User: The target is a toxin from the Terrabacteria group.

Target sequence: MPFGDVVVDPRVSKRHPDVSEHSVHVAWSNVVRFMPREGTDPLRYVAVGYDERGRLLEMVAVLDESDRWHVFHAMKATPKVLHELMLL

Starting nanobody, numbered sequentially along the chain: QVQLVESGGGMVQPGGSLRLSCAASGFTISSSIASWVRRAPGKGPEWVSTIGGGDGDIDYADSVKGRFTISRDNAKNTLYLQMNSLKPEDTALYYCAKYDYLKFWFRIYWGQGTQVTVSS

Structure prediction before any mutation:
């Protein structure tokens, strides 16, 4: 289950000022598709979910040692990630 | 009505070049998020390149970086893919796609595709 405690890395809003920590929390609670990126270490997970404004956000996270999702990338979903998650 | 019509495919030898075109109608290509996606025989769709996301950013799949260039001509409402240094693994049916991001859903429009065949 991708739900659980979420920590949003400050770099998210620095890189994408239109995506707030709140938007990430909401999008993570509304995940539509979630998949591991095989071959990454630590293992990265890519997800898409809808935020409070109805935007589809792409997110990348790792599960930390305390079993919290550390989300270090979030932005409006790109075609690249839609195709990676097989949302055709 | 949204339409996308791909053209410019053909047969070329390894190392050759082709330029694909995607004529758009029913919407403005310059204000849209658009991609090239390819489907090789017996395989699922593979994303190739996108233009127009966010502030007009351009991105490429790693397998084509440095060889392929996406562009658009706003006056002609047309998307292009310049493909250089072609390899046999680039053989595929190439589609252009338009992405509509709506509240709580999204929609993808596709063309019919244009065949690219790279072989000796």
């Amino acid at each position: 289950m991708p739900f659980g405690d979420v920590v949003v890395d400050p770099r998210v809003s620095k890189r994408h000022p239109d995506v707030s920590e709140h938007s990430v929390h909401v999008a993570w609670s509304n995940v539509v598709r979630f998949m591991p990126r095989e071959g990454t270490d630590p293992l990265r997970y890519v997800a898409v979910g809808y935020d409070e404004r109805g935007r589809l956000l792409e997110m990348v996270a790792v599960l930390d040692e305390s079993d919290r999702w550390h989300v270090f990338h979030a932005m409006k979903a790109t075609p690249k990630v839609l195709h990676e998650l097989m949302l055709l | 009505q949204v339409q996308l019509v791909e053209s410019g495919g053909g047969m070329v030898q390894p190392g050759g070049s082709l330029r694909l075109s995607c004529a758009a109608s029913g919407f403005t290509i310059s204000s849209s998020i658009a991609s090239w996606v390819r489907r090789a025989p017996g395989k699922g769709p593979e994303w190739v390149s996108t233009i127009g996301g966010g502030d007009g950013d351009i991105d490429y799949a790693d397998s084509v970086k440095g060889r392929f260039t996406i562009s658009r001509d706003n006056a002609k409402n047309t998307l292009y893919l310049q493909m250089n240094s072609l390899k046999p693994e680039d053989t595929a049916l190439y589609y252009c796609a338009k992405y509509d991001y709506l509240k709580f859903w999204f929609r993808i429009y596709w063309g019919q595709g244009t065949q690219v065949t790279v072989s000796s």

All structures and binding outcomes here are computed, and none comes from a measurement.

Round one makes Y99W and W105P in the binder's CDR3. Y99 touches target P79 and H83 and hydrogen-bonds to H83, while W105 only grazes target Y50. What happens?

Advisor: Predicted affinity is far lower, so the starting design remains the parent. No reliable binding arrangement emerges. Tryptophan may fit poorly beside target H83, or proline may distort the loop, but the pair cannot separate these effects.

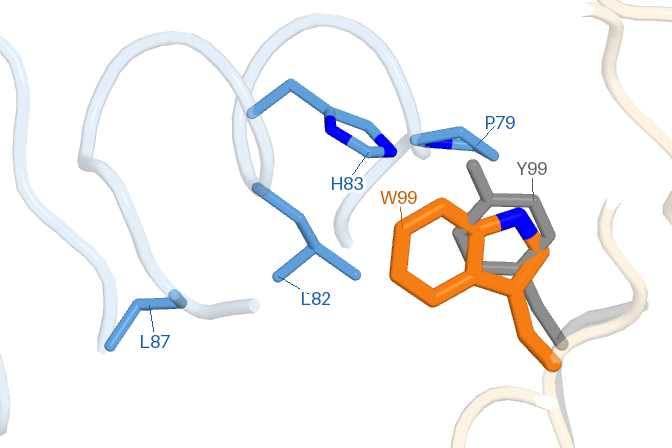
Y99W is laid onto the parent's pose near target P79, L82, H83 and L87, with the old side chain gray, the new one orange and target residues blue. Dashes in these pictures mark polar contacts in a single prediction; the text goes by what most predictions agree on, which may be fewer bonds.

User: What about Y99L alone, replacing that same tyrosine against target P79 and H83?

Advisor: It is predicted to bind far worse, with no dependable pose, and the parent stays. Leucine is hydrophobic but has neither ring nor hydroxyl, which suggests that a greasy side chain alone is insufficient here.

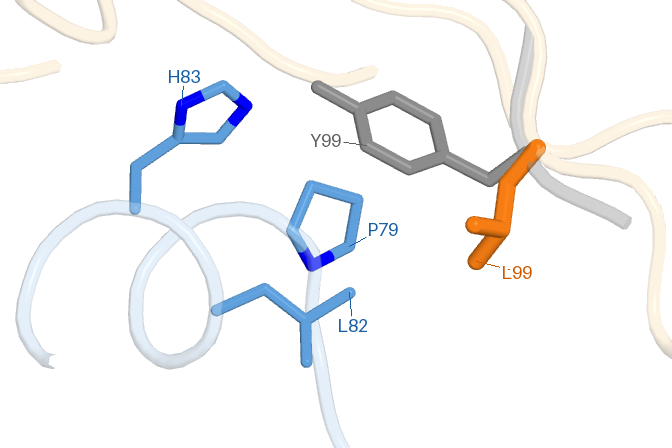
Y99L is overlaid on the parent's pose beside target P79, L82 and H83.

User: Next come I33W in CDR1 and G52F in CDR2. I33 rests against target P79, and G52 has no consistent contact.

Advisor: The pair is expected to help, and this variant becomes the parent. W33 spans target K76, T78 and P79, F52 meets T78, and binder Y101 gains contact with K76. The larger rings probably cover more surface around the start of the target helix, though neither can be credited separately.

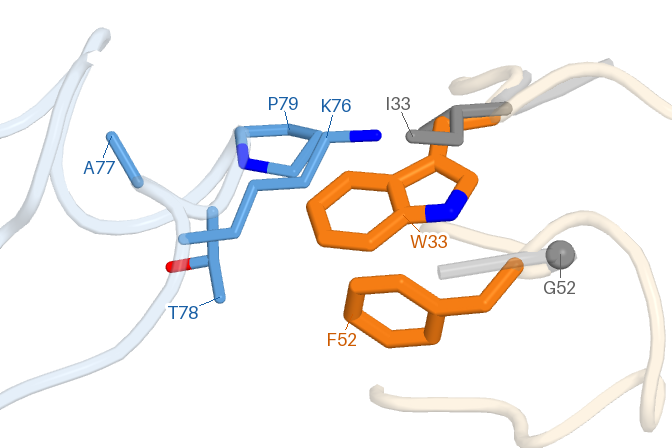
I33W and G52F appear with target K76, A77, T78 and P79.

User: How do Y99S and K103Q fare in CDR3? Y99 now touches target L82 as well as P79 and H83, and K103 lies against target R53.

Advisor: They rank far lower and are dropped. The binder cannot be placed with confidence. Serine keeps a hydroxyl but is probably too short to stand in for tyrosine, and the loss of the lysine may contribute too.

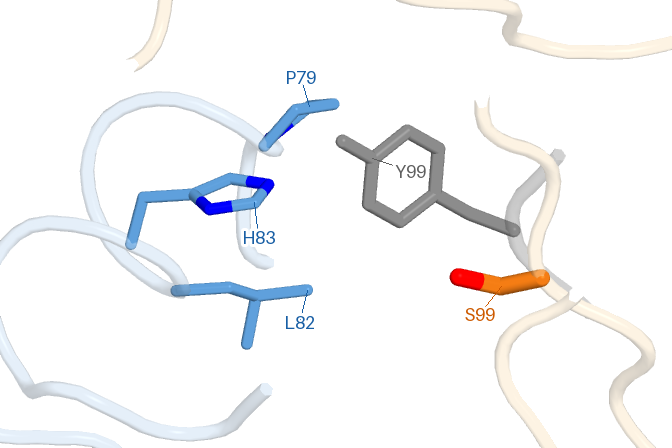
Y99S is superimposed on the parent's pose near target P79, L82 and H83.

User: L102G removes a CDR3 side chain at a position that only brushes target G54. What is the effect?

Advisor: Predicted affinity is higher, and G102 is carried forward. It too only brushes target G54, so contacts do not explain the gain. Glycine may let the loop adopt a backbone shape that suits its neighbours.

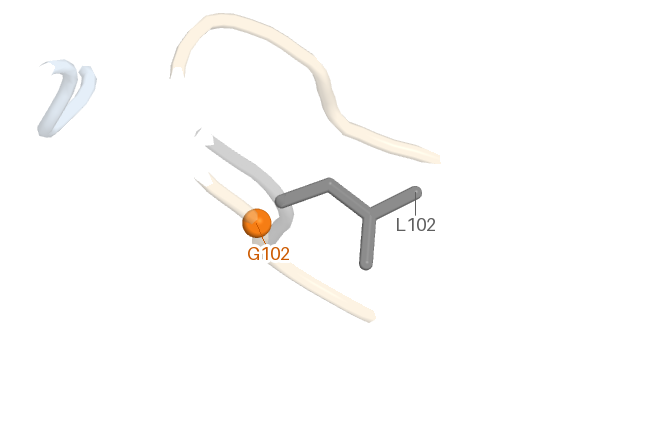
L102G is shown with no target residue close enough to draw.

User: And G102S, at that same position on the fringe of target G54?

Advisor: It is expected to hurt greatly, so glycine stays. The prediction gives no trustworthy complex. Since both leucine and the much smaller serine rank below glycine, backbone freedom is a likelier explanation than size alone.

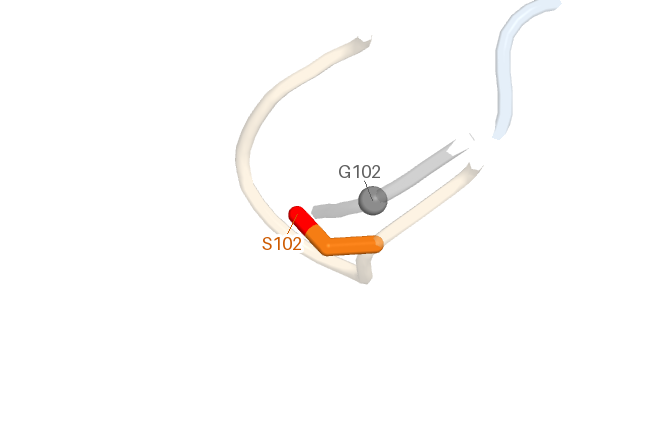
G102S is shown without target residues, as none lies near enough.

User: This round pairs Y99F with K103H. Y99 contacts target P79, L82 and H83, with its hydrogen bond to H83, and K103 touches target R53.

Advisor: The variant is predicted to bind worse, leaving the parent unchanged. F99 touches target P79, L82 and L88 but loses H83. H103 hydrogen-bonds to the backbone of target R53, and binder D59 gains a salt bridge with target K80. Meanwhile, binder V37, T50 and Y101 lose target H83, P79 and L82, respectively. The ring may preserve the pose while the missing hydroxyl loosens the hold on H83, although K103H could share the blame.

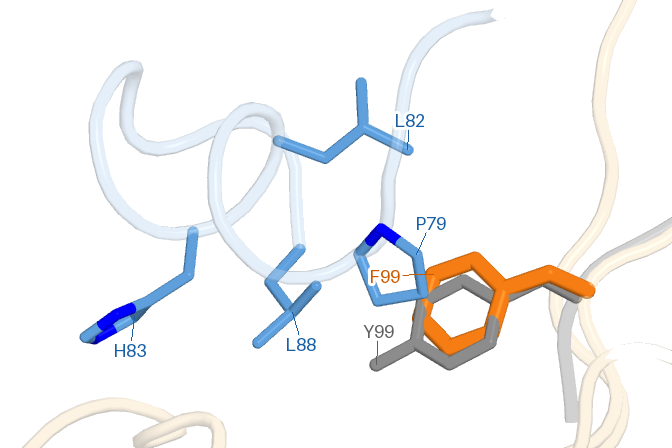
Y99F appears among target P79, L82, H83 and L88.

User: What does Y101M do? In CDR3, Y101 lies against target K76, A77 and L82 and hydrogen-bonds to the A77 backbone.

Advisor: It is predicted to weaken binding sharply and is not kept. No convincing pose remains. Methionine cannot donate that hydrogen bond or present a flat ring, and either loss could matter.

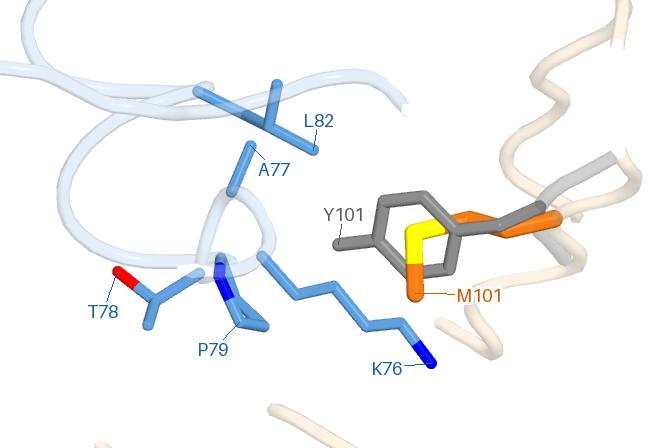
Y101M is laid onto the parent's pose beside target K76, A77, T78, P79 and L82.

User: Y101D replaces that same tyrosine, together with I108Q in CDR3, where isoleucine touches target L88. How does that rank?

Advisor: Far lower, so the parent stands. The binder's placement is too uncertain to describe new contacts. Both substitutions put polar groups where the parent meets target leucines, and burying such groups is probably costly.

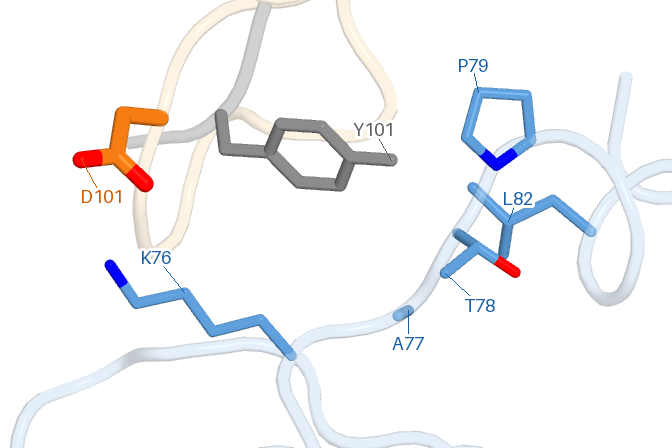
Y101D is shown with target K76, A77, T78, P79 and L82.

User: Now consider W33L with F104N. W33 covers target K76, T78 and P79. F104, in CDR3, sits against target Y50 and G54 and shares a backbone-to-backbone hydrogen bond with G54.

Advisor: Predicted affinity is much lower, and neither is retained. The complex has no well-defined arrangement. Removing aromatic surface from two separate patches plausibly costs too much packing, but each one's share is unknown.

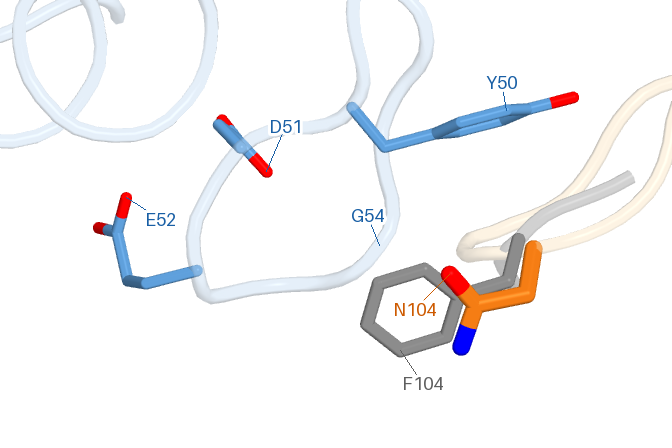
F104N is overlaid on the parent's pose near target Y50, D51, E52 and G54.

User: What if F104M alone replaces that ring against target Y50 and G54?

Advisor: That is expected to hurt, so F104 stays. M104 keeps both contacts and the backbone hydrogen bond, but binder K103 loses target R53. A flexible methionine may fill the space while supporting this stretch of loop less well than a rigid ring.

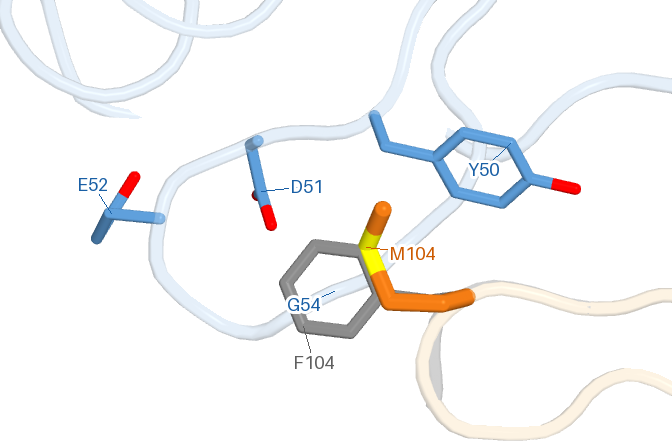
F104M appears beside target Y50, D51, E52 and G54.

User: The next round combines W33V and K103S. The tryptophan touches target K76, T78 and P79, and the lysine touches target R53.

Advisor: This variant is predicted to bind much worse and is set aside. It has no reliable docked position. Both side chains become shorter and may no longer reach their partners, though the round isolates neither.

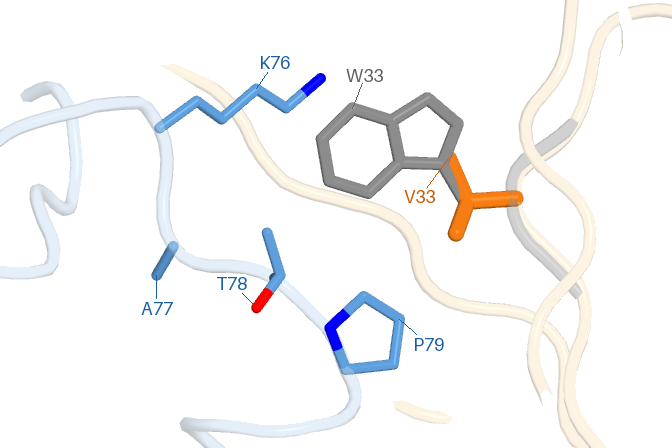
W33V is superimposed on the parent's pose with target K76, A77, T78 and P79.

User: How about F52N and I108Y? In the parent, F52 meets target T78 and P79, and I108 meets target L88.

Advisor: Together they are predicted to weaken binding greatly, and the parent holds. New contacts cannot be read with confidence. Asparagine may give up useful packing, or tyrosine may crowd the space by target L88.

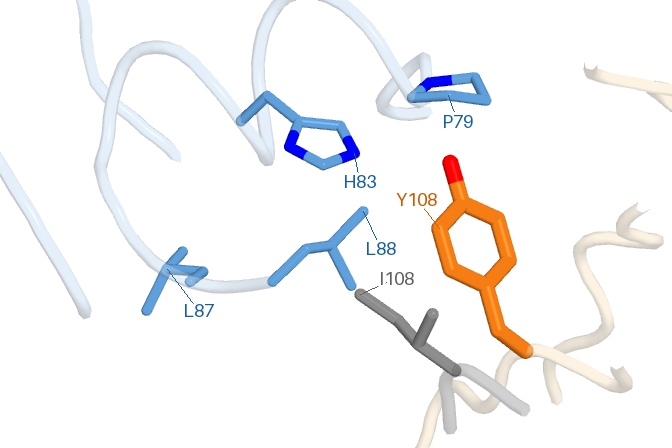
I108Y is shown near target P79, H83, L87 and L88.

User: Next are A34M in CDR1 and T50Y in CDR2. A34 makes no lasting target contact, and T50 touches target P79.

Advisor: The pair ranks higher and becomes the parent. Binder Y50 lies across target T78, P79 and K80, and binder D59 gains a salt bridge with K80. In exchange, binder W33 and Y101 lose target K76, and F52 loses target T78. The tyrosine's broader reach is a plausible cause, but M34, still without a consistent contact, could help indirectly.

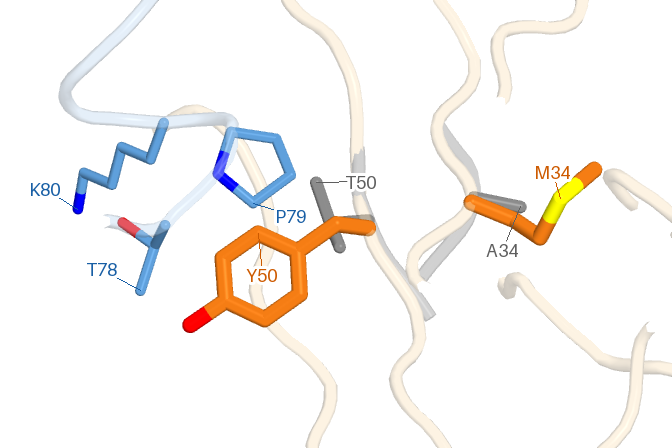
T50Y and A34M appear with target T78, P79 and K80.

User: What follows from F106V? This CDR3 phenylalanine nestles against target L56 and L82.

Advisor: Predicted affinity is lower, so F106 is retained. V106 still touches target L56 but no longer L82. Valine is apparently too short to bridge the strand and helix that carry these leucines.

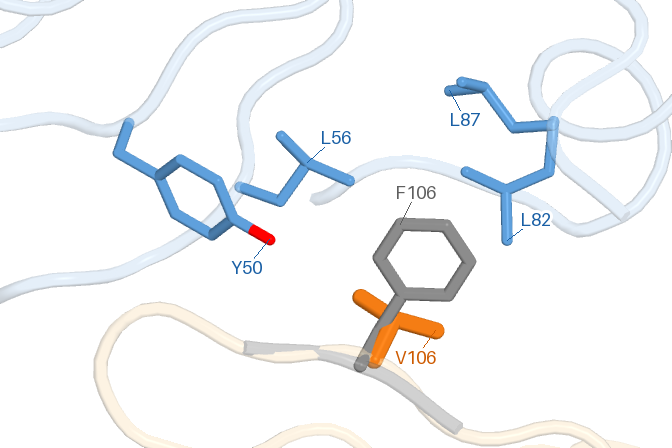
F106V is shown with target Y50, L56, L82 and L87.

User: Now Y99V comes with Y101F. Y99 touches target P79, L82 and H83, and Y101 touches target A77 and L82. They hydrogen-bond to H83 and the A77 backbone, respectively.

Advisor: These are expected to hurt severely, and both tyrosines stay. V99 reaches only target P79, F101 touches target L56, A77 and L82, and both hydrogen bonds vanish. In the binder framework, V37 loses target H83, P45 loses target L88, W110 trades H83 for L88, and the W47 backbone gains a hydrogen bond to H83. The tyrosines may therefore help position the wider interface, though their effects are mixed here.

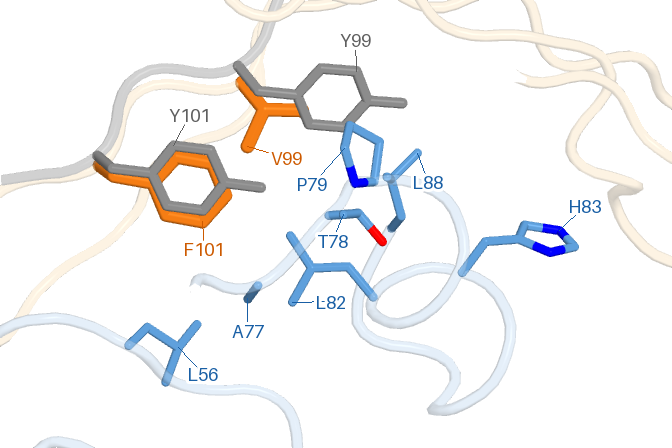
Y101F and Y99V appear among target L56, A77, T78, P79, L82, H83 and L88.

User: What about S35G with I108L? S35, in CDR1, only skims target P79, while I108 rests on target L88.

Advisor: The variant ranks far lower and is not adopted. G35 has no stable contact, and L108 still touches target L88, as binder Y99 and F106 now do. However, binder V37, P45 and Y99 lose target H83, L88 and L82, respectively. These shifts do not clearly explain so large a drop. Glycine may loosen the binder's fold, or leucine's different branching may alter how it sits.

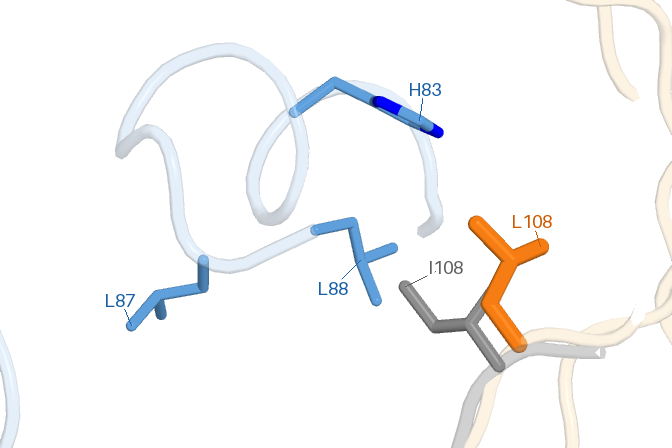
I108L is shown beside target H83, L87 and L88.

User: Which design ranks highest overall?

Advisor: The one carrying I33W, A34M, T50Y, G52F and L102G. It is predicted to bind far better than the start, with a confidently modelled interface.

Its sequence is: QVQLVESGGGMVQPGGSLRLSCAASGFTISSSWMSWVRRAPGKGPEWVSYIFGGDGDIDYADSVKGRFTISRDNAKNTLYLQMNSLKPEDTALYYCAKYDYGKFWFRIYWGQGTQVTVSS

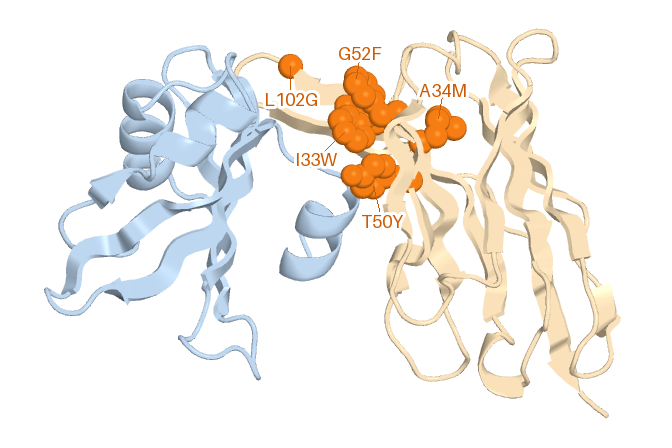
The whole final complex shows the target in pale blue and the binder in pale orange, with side chains that differ from the start as orange spheres.

User: What does this target want from a binder?

Advisor: The predictions favor aromatic side chains around the target helix bearing P79, K80, L82 and H83. In CDR3, that means tyrosines at 99 and 101, combining ring packing with hydrogen bonds to target H83 and the A77 backbone. Phenylalanine is preferred at 104, against target Y50 and G54, and at 106, between target L56 and L82. Glycine is favored at 102, probably for loop shape.

Binder W33 and Y50 cover target T78 and P79, though each arrives with a second substitution, and binder D59 pairs with target K80. Framework V37, W47 and W110 surround target H83, binder P45 and I108 meet target L88, and binder K103 lies against target R53.

The predictions argue against replacing either CDR3 tyrosine, trading the contacting rings for smaller side chains, or adding a side chain at 102. Changes at binder 35, 103, 105 and 108 also rank lower, but only in pairs, so their individual requirements remain uncertain.